How does a small helical protein grip a surface where tryptophan rings sit among amides and charges? The rings want nonpolar cover, while their polar neighbours need partners to replace any water they lose. That was the problem posed by a site on a RING-type E3 ubiquitin transferase from Dreissena polymorpha. Every statement about binding here was inferred from predicted structures, and nothing was measured.

The target sequence, possibly a single domain of the protein, was: MSASTSRQDLCPICKEEIEISKNNWVAIQWKGVKGINEASVKRKDNLVIEAGTKVHKKCRQHYTNDKSIKSYVEKQSCSSVQKRTTRQSS

The starting design, a 94-residue minibinder, was: PSLAEMAAAAGLSAGEIRRVMRILDRINNRLDDMGDMLTELQDFADEMAEKTGSKRRKKMYEDMSKYVLRQRLELIDISAFFARQYRELEALLN

The two are predicted to dock like this:
């Protein structure tokens, strides 16, 4: 019930609250910042984080996984094609 | 004042700034390692709290996990400070 405190800990990947007392999060540090920012560039989702940002352990793994990135990018392209196909049929 | 503000005020050369940045990079890597080790310690405490059949030992490991968590949080602030110092110095060179 301390969610209304001054410290707002939201995972920037899934946008869900991080419960600090649980051991299911990590702070993205010096080496990890590069990995997250590189994944963001590949995904073209404009996520920028700084050292000290908390993320869920699973979100970090999924976000930086090459197969997950490829699937995300393909899904975005497929969605765009479907949108354009609908507009062309009008 | 930040290290970048001090460097600018003192007129540090690009070479001097790069030397400071190399030391900060080494510091930042050590802080990453410390964060990993604290997480490992907390993972161990959590594992032991789950496995033990003793109420006394369970409480001890739960308290250890909370204690380690506090240290992890303090380390985040220290790490963020040094990472920011590196990035601000880097900006002076660009």
């Amino acid at each position: 019930m301390s969610a209304s405190t001054s410290r707002q800990d939201l995972c920037p990947i899934c946008k869900e609250e991080i419960e600090i007392s649980k051991n299911n999060w990590v702070a993205i540090q010096w080496k990890g910042v590069k990995g997250i920012n590189e994944a963001s560039v590949k995904r073209k989702d404009n996520l920028v984080i700084e050292a000290g940002t908390k993320v869920h352990k699973k979100c970090r793994q999924h976000y930086t996984n090459d197969k997950s990135i490829k699937s995300y990018v393909e899904k975005q392209s497929c969605s765009s094609v479907q949108k354009r196909t609908t507009r062309q049929s009008s | 004042p930040s290290l970048a503000e001090m460097a600018a005020a003192a007129g540090l050369s690009a070479g001097e700034i790069r030397r400071v940045m190399r030391i900060l990079d080494r510091i930042n890597n050590r802080l990453d390692d410390m964060g990993d080790m604290l997480t490992e310690l907390q993972d161990f405490a959590d594992e032991m709290a789950e496995k033990t059949g003793s109420k006394r030992r369970k409480k001890m490991y739960e308290d250890m996990s909370k204690y380690v968590l506090r240290q992890r949080l303090e380390l985040i602030d220290i790490s963020a400070f040094f990472a920011r110092q590196y990035r601000e110095l880097e900006a002076l060179l660009n």

The binder met the target with its second and third helices. The target offered W25, A27 and G52 on strands, W30 and K31 in a helix, and I20, N23, Q29, E50 and A51 in loops. A script chose each change and applied it to the current lead, which at first was the starting design.

We begin with Y86M, on the binder's third helix, where the tyrosine had packed against target W30. The variant was predicted to perform like the current lead and was not adopted. Methionine also rested on W30, which suggested that a flexible nonpolar chain could stand in for the aromatic ring here.

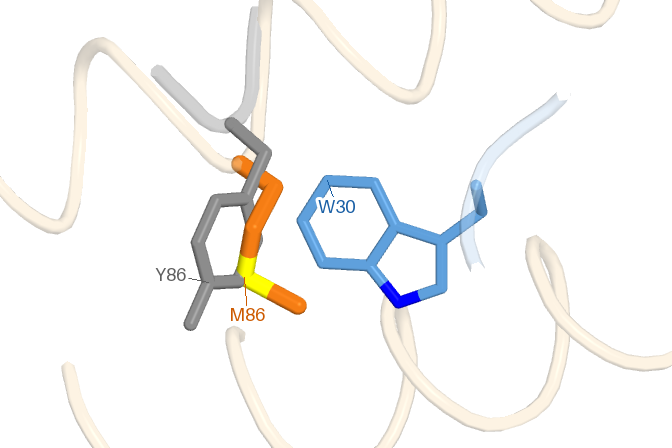
Y86M beside target W30, with the old side chain in gray, the new one in orange and target residues in blue. The close-ups each come from a single predicted structure, whose polar contacts are dashed; the text goes by what most predictions agree on, which may be fewer bonds.

Round two combined L31W/D32H/L73F/R87I. Binder D32 had lain against target Q29 and W30 and hydrogen-bonded to the backbone of W30 and K31. L73 had packed on target I20 and W25, while L31 and R87 only grazed Q29 and E50, respectively. The computed verdict was a large weakening, with no reliable pose. Losing the aspartate's backbone bonds was a plausible cause, but the added bulk elsewhere could equally have been responsible.

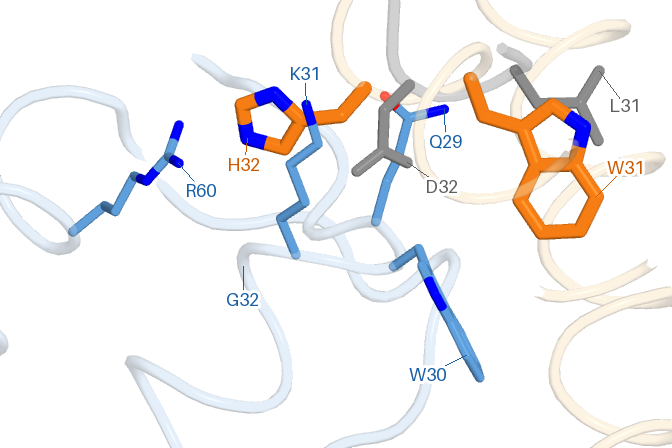
D32H and L31W near target Q29, W30 and K31, with the variant laid onto the earlier design's pose.

Next came R72M, on the third helix. The arginine had both leaned on target W25 and hydrogen-bonded to its backbone. Predicted affinity fell below that of the current lead, and the binder could not be placed with confidence. Methionine keeps a long nonpolar chain but has no side-chain donor, so the polar tip of arginine probably mattered.

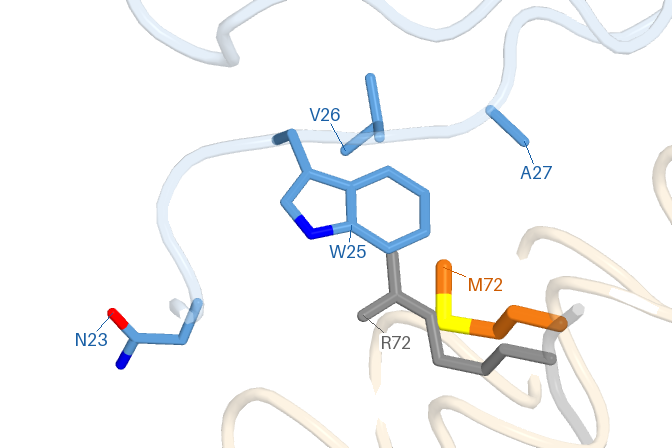
R72M with target N23, W25, V26 and A27.

Round four tried D46T, replacing a second-helix aspartate that hydrogen-bonded to target N23. Given this change, the binder was expected to bind about as before, so the lead stayed. Threonine only brushed N23, implying that the aspartate's bond to this loop had contributed little.

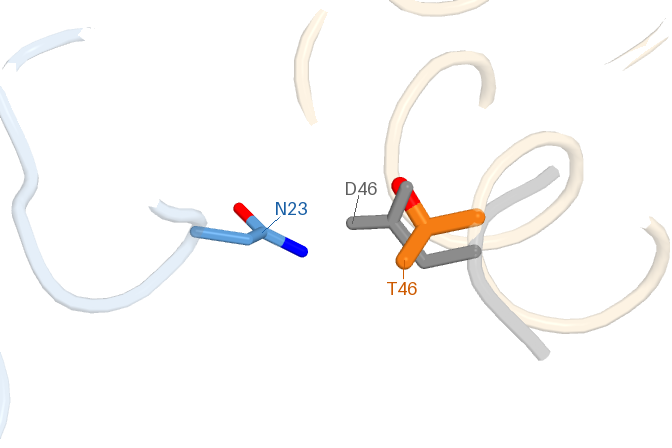
D46T next to target N23.

Round five made D25V/T39D/L69E/L73G. Binder D25 had hydrogen-bonded to target W30, T39 had been in faint contact with N23 and K57, and both leucines had packed on I20 and W25. In the prediction, the variant badly underperformed the current lead and had no dependable pose. Putting a charge and a glycine against a hydrophobic patch was likely costly, although that could not be separated from the other changes.

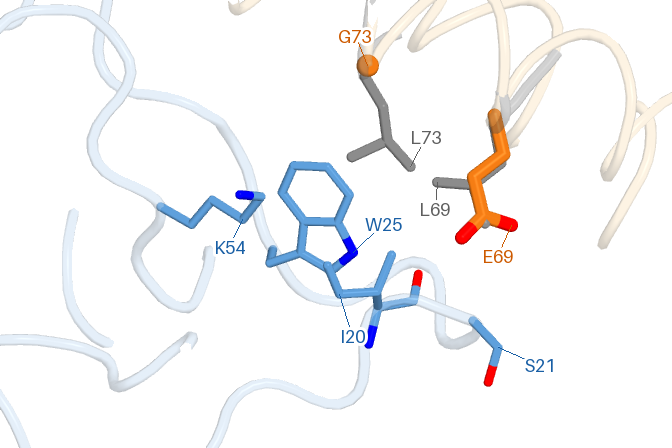
L69E and L73G near target I20, S21, W25 and K54, with the variant laid onto the earlier design's pose.

Then came I76L, where the third-helix isoleucine had sat against target W25, A27 and G52. Predicted binding was essentially unchanged, and the lead kept its isoleucine. Leucine held on to W25 and A27 but not G52. Apparently a similarly sized aliphatic group sufficed, even with different branching.

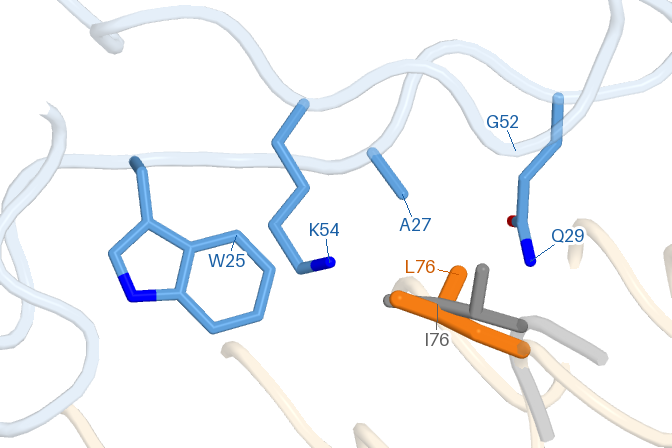
I76L among target W25, A27, Q29, G52 and K54.

In round seven, N28H replaced a second-helix asparagine that lay against target W30. Modelled affinity dropped far below that of the current lead, and no trustworthy pose emerged. The larger ring may have fitted poorly beside W30 in this design, but there were no contacts to confirm that.

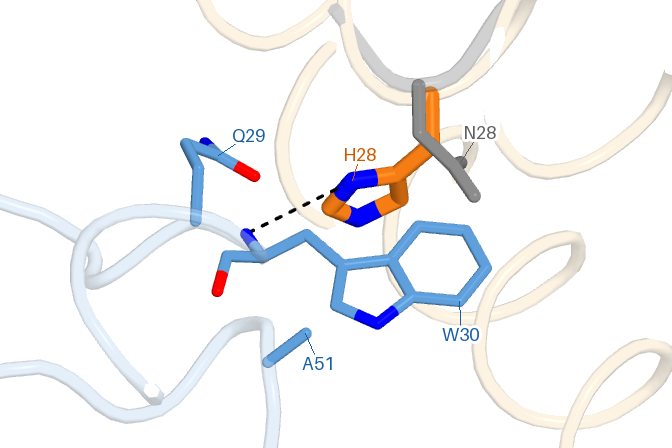
N28H with target Q29, W30 and A51.

Round eight returned to the isoleucine over target W25, A27 and G52, this time with I76F. The binder was predicted to bind less well, and its placement became uncertain. Since leucine had been tolerated, the likely difficulty was shape, with a broad, rigid ring having too little room against the target's strands.

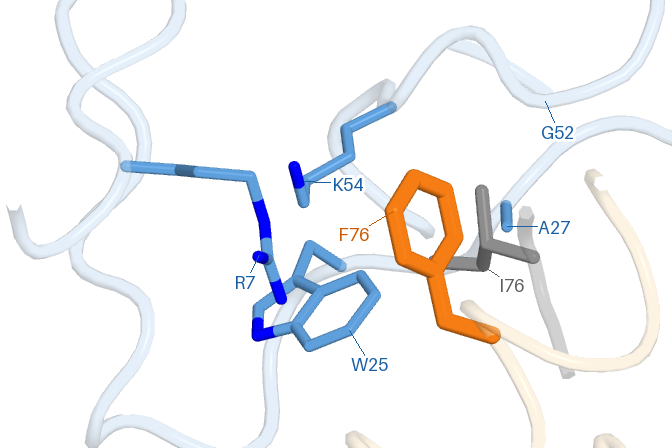
I76F among target R7, W25, A27, G52 and K54.

Round nine tested L69F, at a third-helix leucine that packed on target I20 and W25. This variant was computed to underperform the current lead, again without a convincing pose. Phenylalanine is hydrophobic too, so greasiness alone seemed insufficient, and the smaller leucine probably matched the surface better.

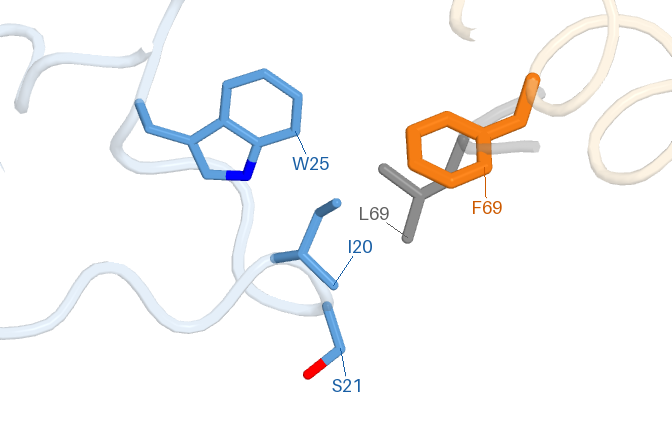
L69F beside target I20, S21 and W25.

Round ten brought G35L, at a second-helix glycine that scarcely reached target Q29. Predicted binding improved greatly, and the variant became the current lead. Leucine packed against Q29, and the neighbouring binder residue D36 gained a hydrogen bond to that same glutamine. The new side chain probably filled a gap, and because leucine favors a helix far more than glycine does, it may also have steadied this stretch.

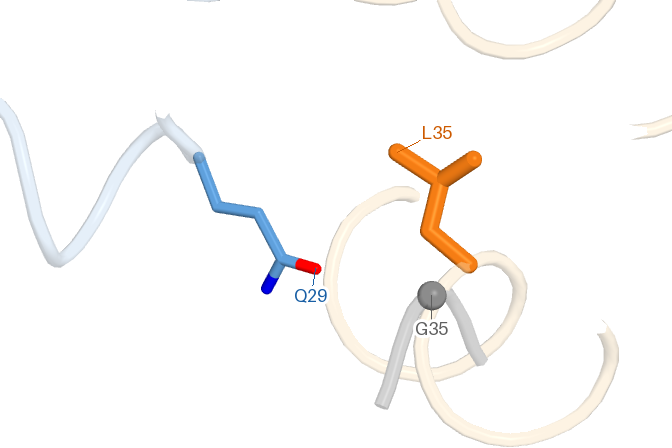
G35L next to target Q29.

On that lead, D36L replaced the aspartate that now hydrogen-bonded to target Q29. Computed affinity came out below the lead's, and the change was dropped. Leucine did pack on Q29, but its side chain could not form a hydrogen bond. The glutamine seemed to want a polar partner at this position, even though it had welcomed a hydrocarbon next door.

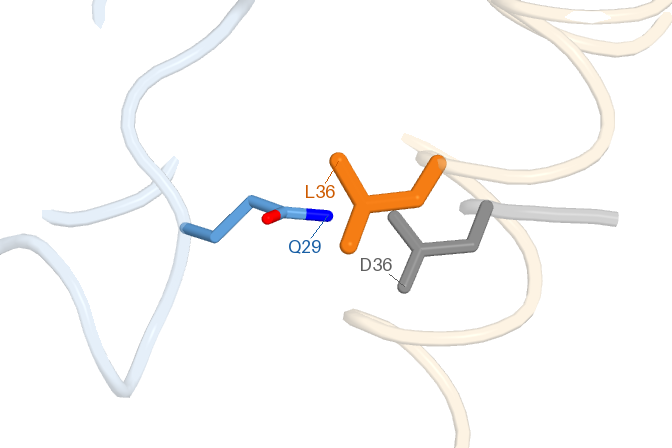
D36L next to target Q29.

Round twelve made D46K, at an aspartate that had no persistent target contact in the current lead. With lysine there, the binder was expected to bind better, and this became the lead, carrying G35L/D46K. K46 hydrogen-bonded to target N23. Its length may have let it reach a loop that the short aspartate and threonine held poorly, though the reversed charge could also have helped.

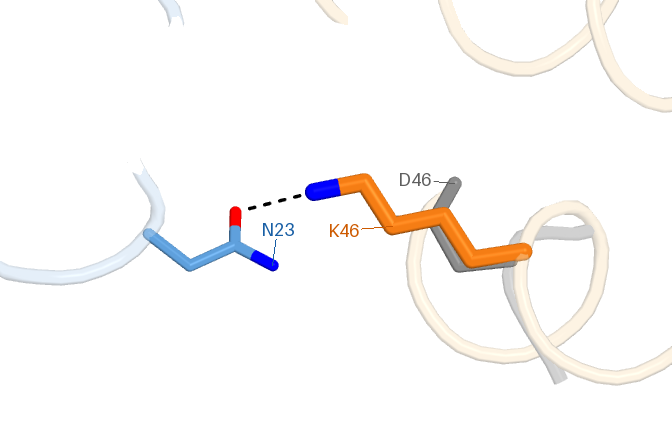
D46K beside target N23, with the old binder laid onto the new pose.

Round thirteen tried N28F, at the asparagine resting on target W30. The variant was predicted to underperform the current lead by a wide margin and was set aside. Phenylalanine did pack on W30, but other contacts vanished: binder N29 with target K31, binder D32 with W30, and binder R87 with E50. In this setting, the ring seemed to make room for itself at the expense of the surrounding interface.

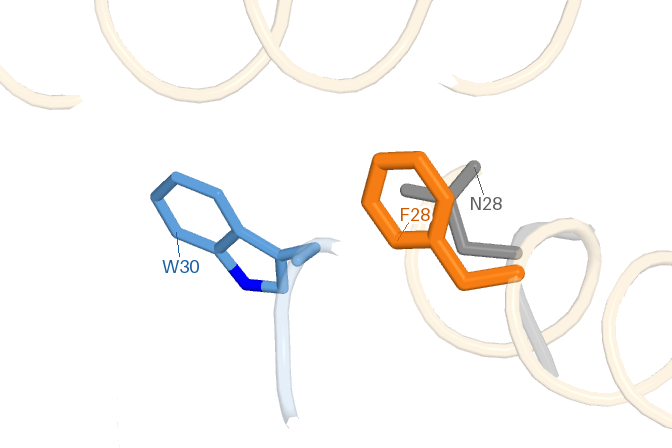
N28F beside target W30, with the old binder laid onto the new pose.

Next, D25L removed the second-helix aspartate that hydrogen-bonded to target W30. The prediction was a severe weakening, and no reliable pose was found. A tryptophan invites hydrophobic partners, but its ring also carries an NH donor, which leucine's side chain cannot satisfy. With this change made alone, the lost hydrogen bond was the likeliest explanation.

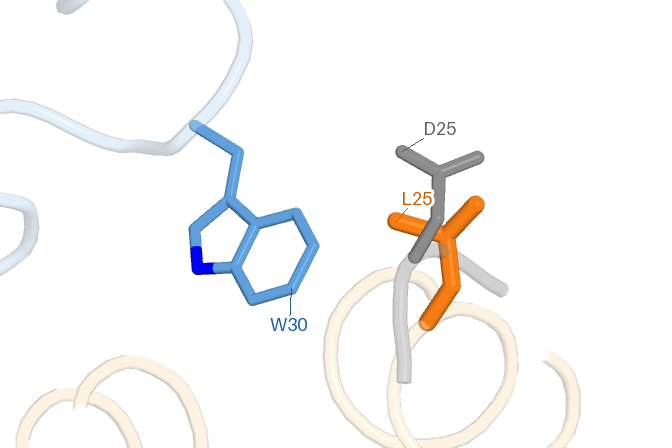
D25L beside target W30.

Round fifteen combined A8V/N28F/S79I/E88Q. Binder N28 had packed on target W30, and S79 by now only skimmed A51. Neither A8, on the first helix, nor E88, on the third, had a lasting target contact. Predicted affinity rose above that of the current lead, and all four changes were carried forward. F28 packed on W30 and I79 on A51, while V8 and Q88 still made no regular contact. Binder D32 gained a backbone hydrogen bond to Q29, and D36 a salt bridge to K31, although binder N29 lost its contact with K31 and A83 its contact with W30.

So the phenylalanine that had fared so poorly alone was accommodated in company. Perhaps I79 helped seat the helices in a way that suited the ring, but none of the accompanying changes was tested separately, and none could be given the credit.

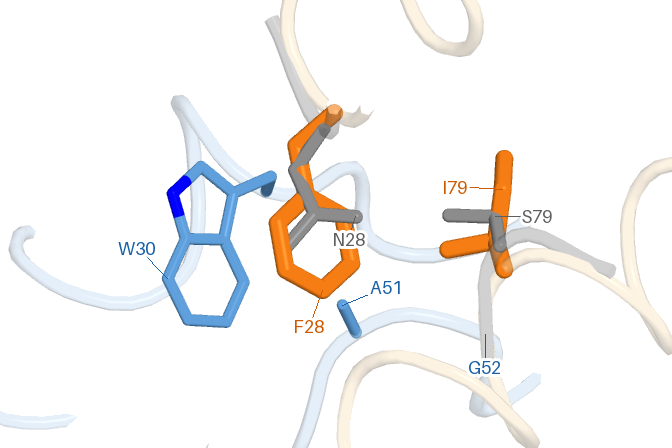
N28F and S79I with target W30, A51 and G52.

Round sixteen made D25R/K46H/L73W/I76L. Binder D25 had hydrogen-bonded to target W30, and K46 now only lightly touched S21, K22 and N23. L73 had packed on I20 and W25, and I76 on W25, A27 and G52. So changed, the binder was expected to bind far worse, and it had no credible pose. I76L had been neutral earlier, so suspicion fell more on the loss of D25 or the bulk of W73, without settling the matter.

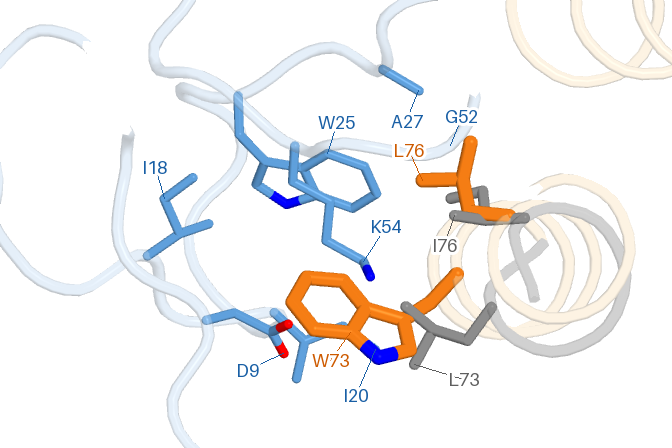
L73W and I76L near target I20, W25, A27 and G52.

The best design overall was therefore the one from round fifteen, carrying A8V/N28F/G35L/D46K/S79I/E88Q. It had a confidently modelled interface and was predicted to bind far better than the start.

Its sequence was: PSLAEMAVAAGLSAGEIRRVMRILDRIFNRLDDMLDMLTELQDFAKEMAEKTGSKRRKKMYEDMSKYVLRQRLELIDIIAFFARQYRQLEALLN

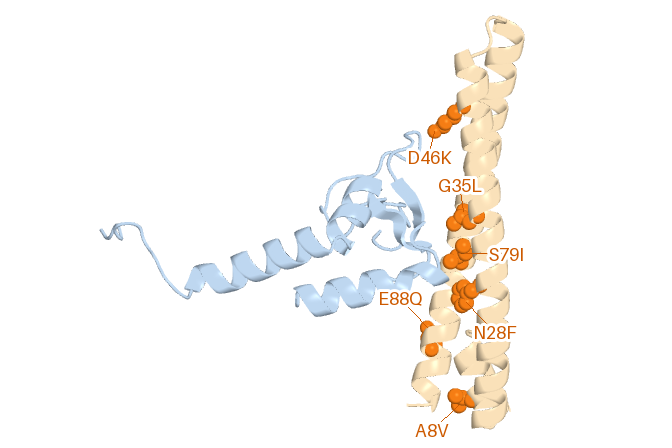
The whole final complex, with the target in pale blue, the binder in pale orange and the side chains that differ from the start as orange spheres.

What, then, did this target want from a binder? Over target I20, W25 and A27, the predictions favored medium-sized aliphatic side chains at binder positions 69, 73 and 76, with arginine at 72. They disfavored phenylalanine at 69 or 76 and methionine at 72. Position 73 was only ever changed in combinations, so the case for its leucine was weaker.

Around target Q29, W30 and K31, the predictions favored keeping polar partners: D25 for W30, D36 for Q29 and K31, and, on less direct evidence, D32 for the backbone. Trading D25 or D36 for leucine was something to avoid. Nonpolar cover suited position 86, where tyrosine or methionine served, and the final pose also had I79 on A51, and A83 and R87 on E50. A ring at 28 was unfavorable alone and worked only alongside other changes.

Leucine at 35 gave the largest predicted gain from a single change, and lysine at 46 also helped, though neither stood among the firm contacts of the final model. Overall, the predictions favored a binder that filled gaps with modestly sized side chains while preserving the hydrogen bonds around target W30 and Q29.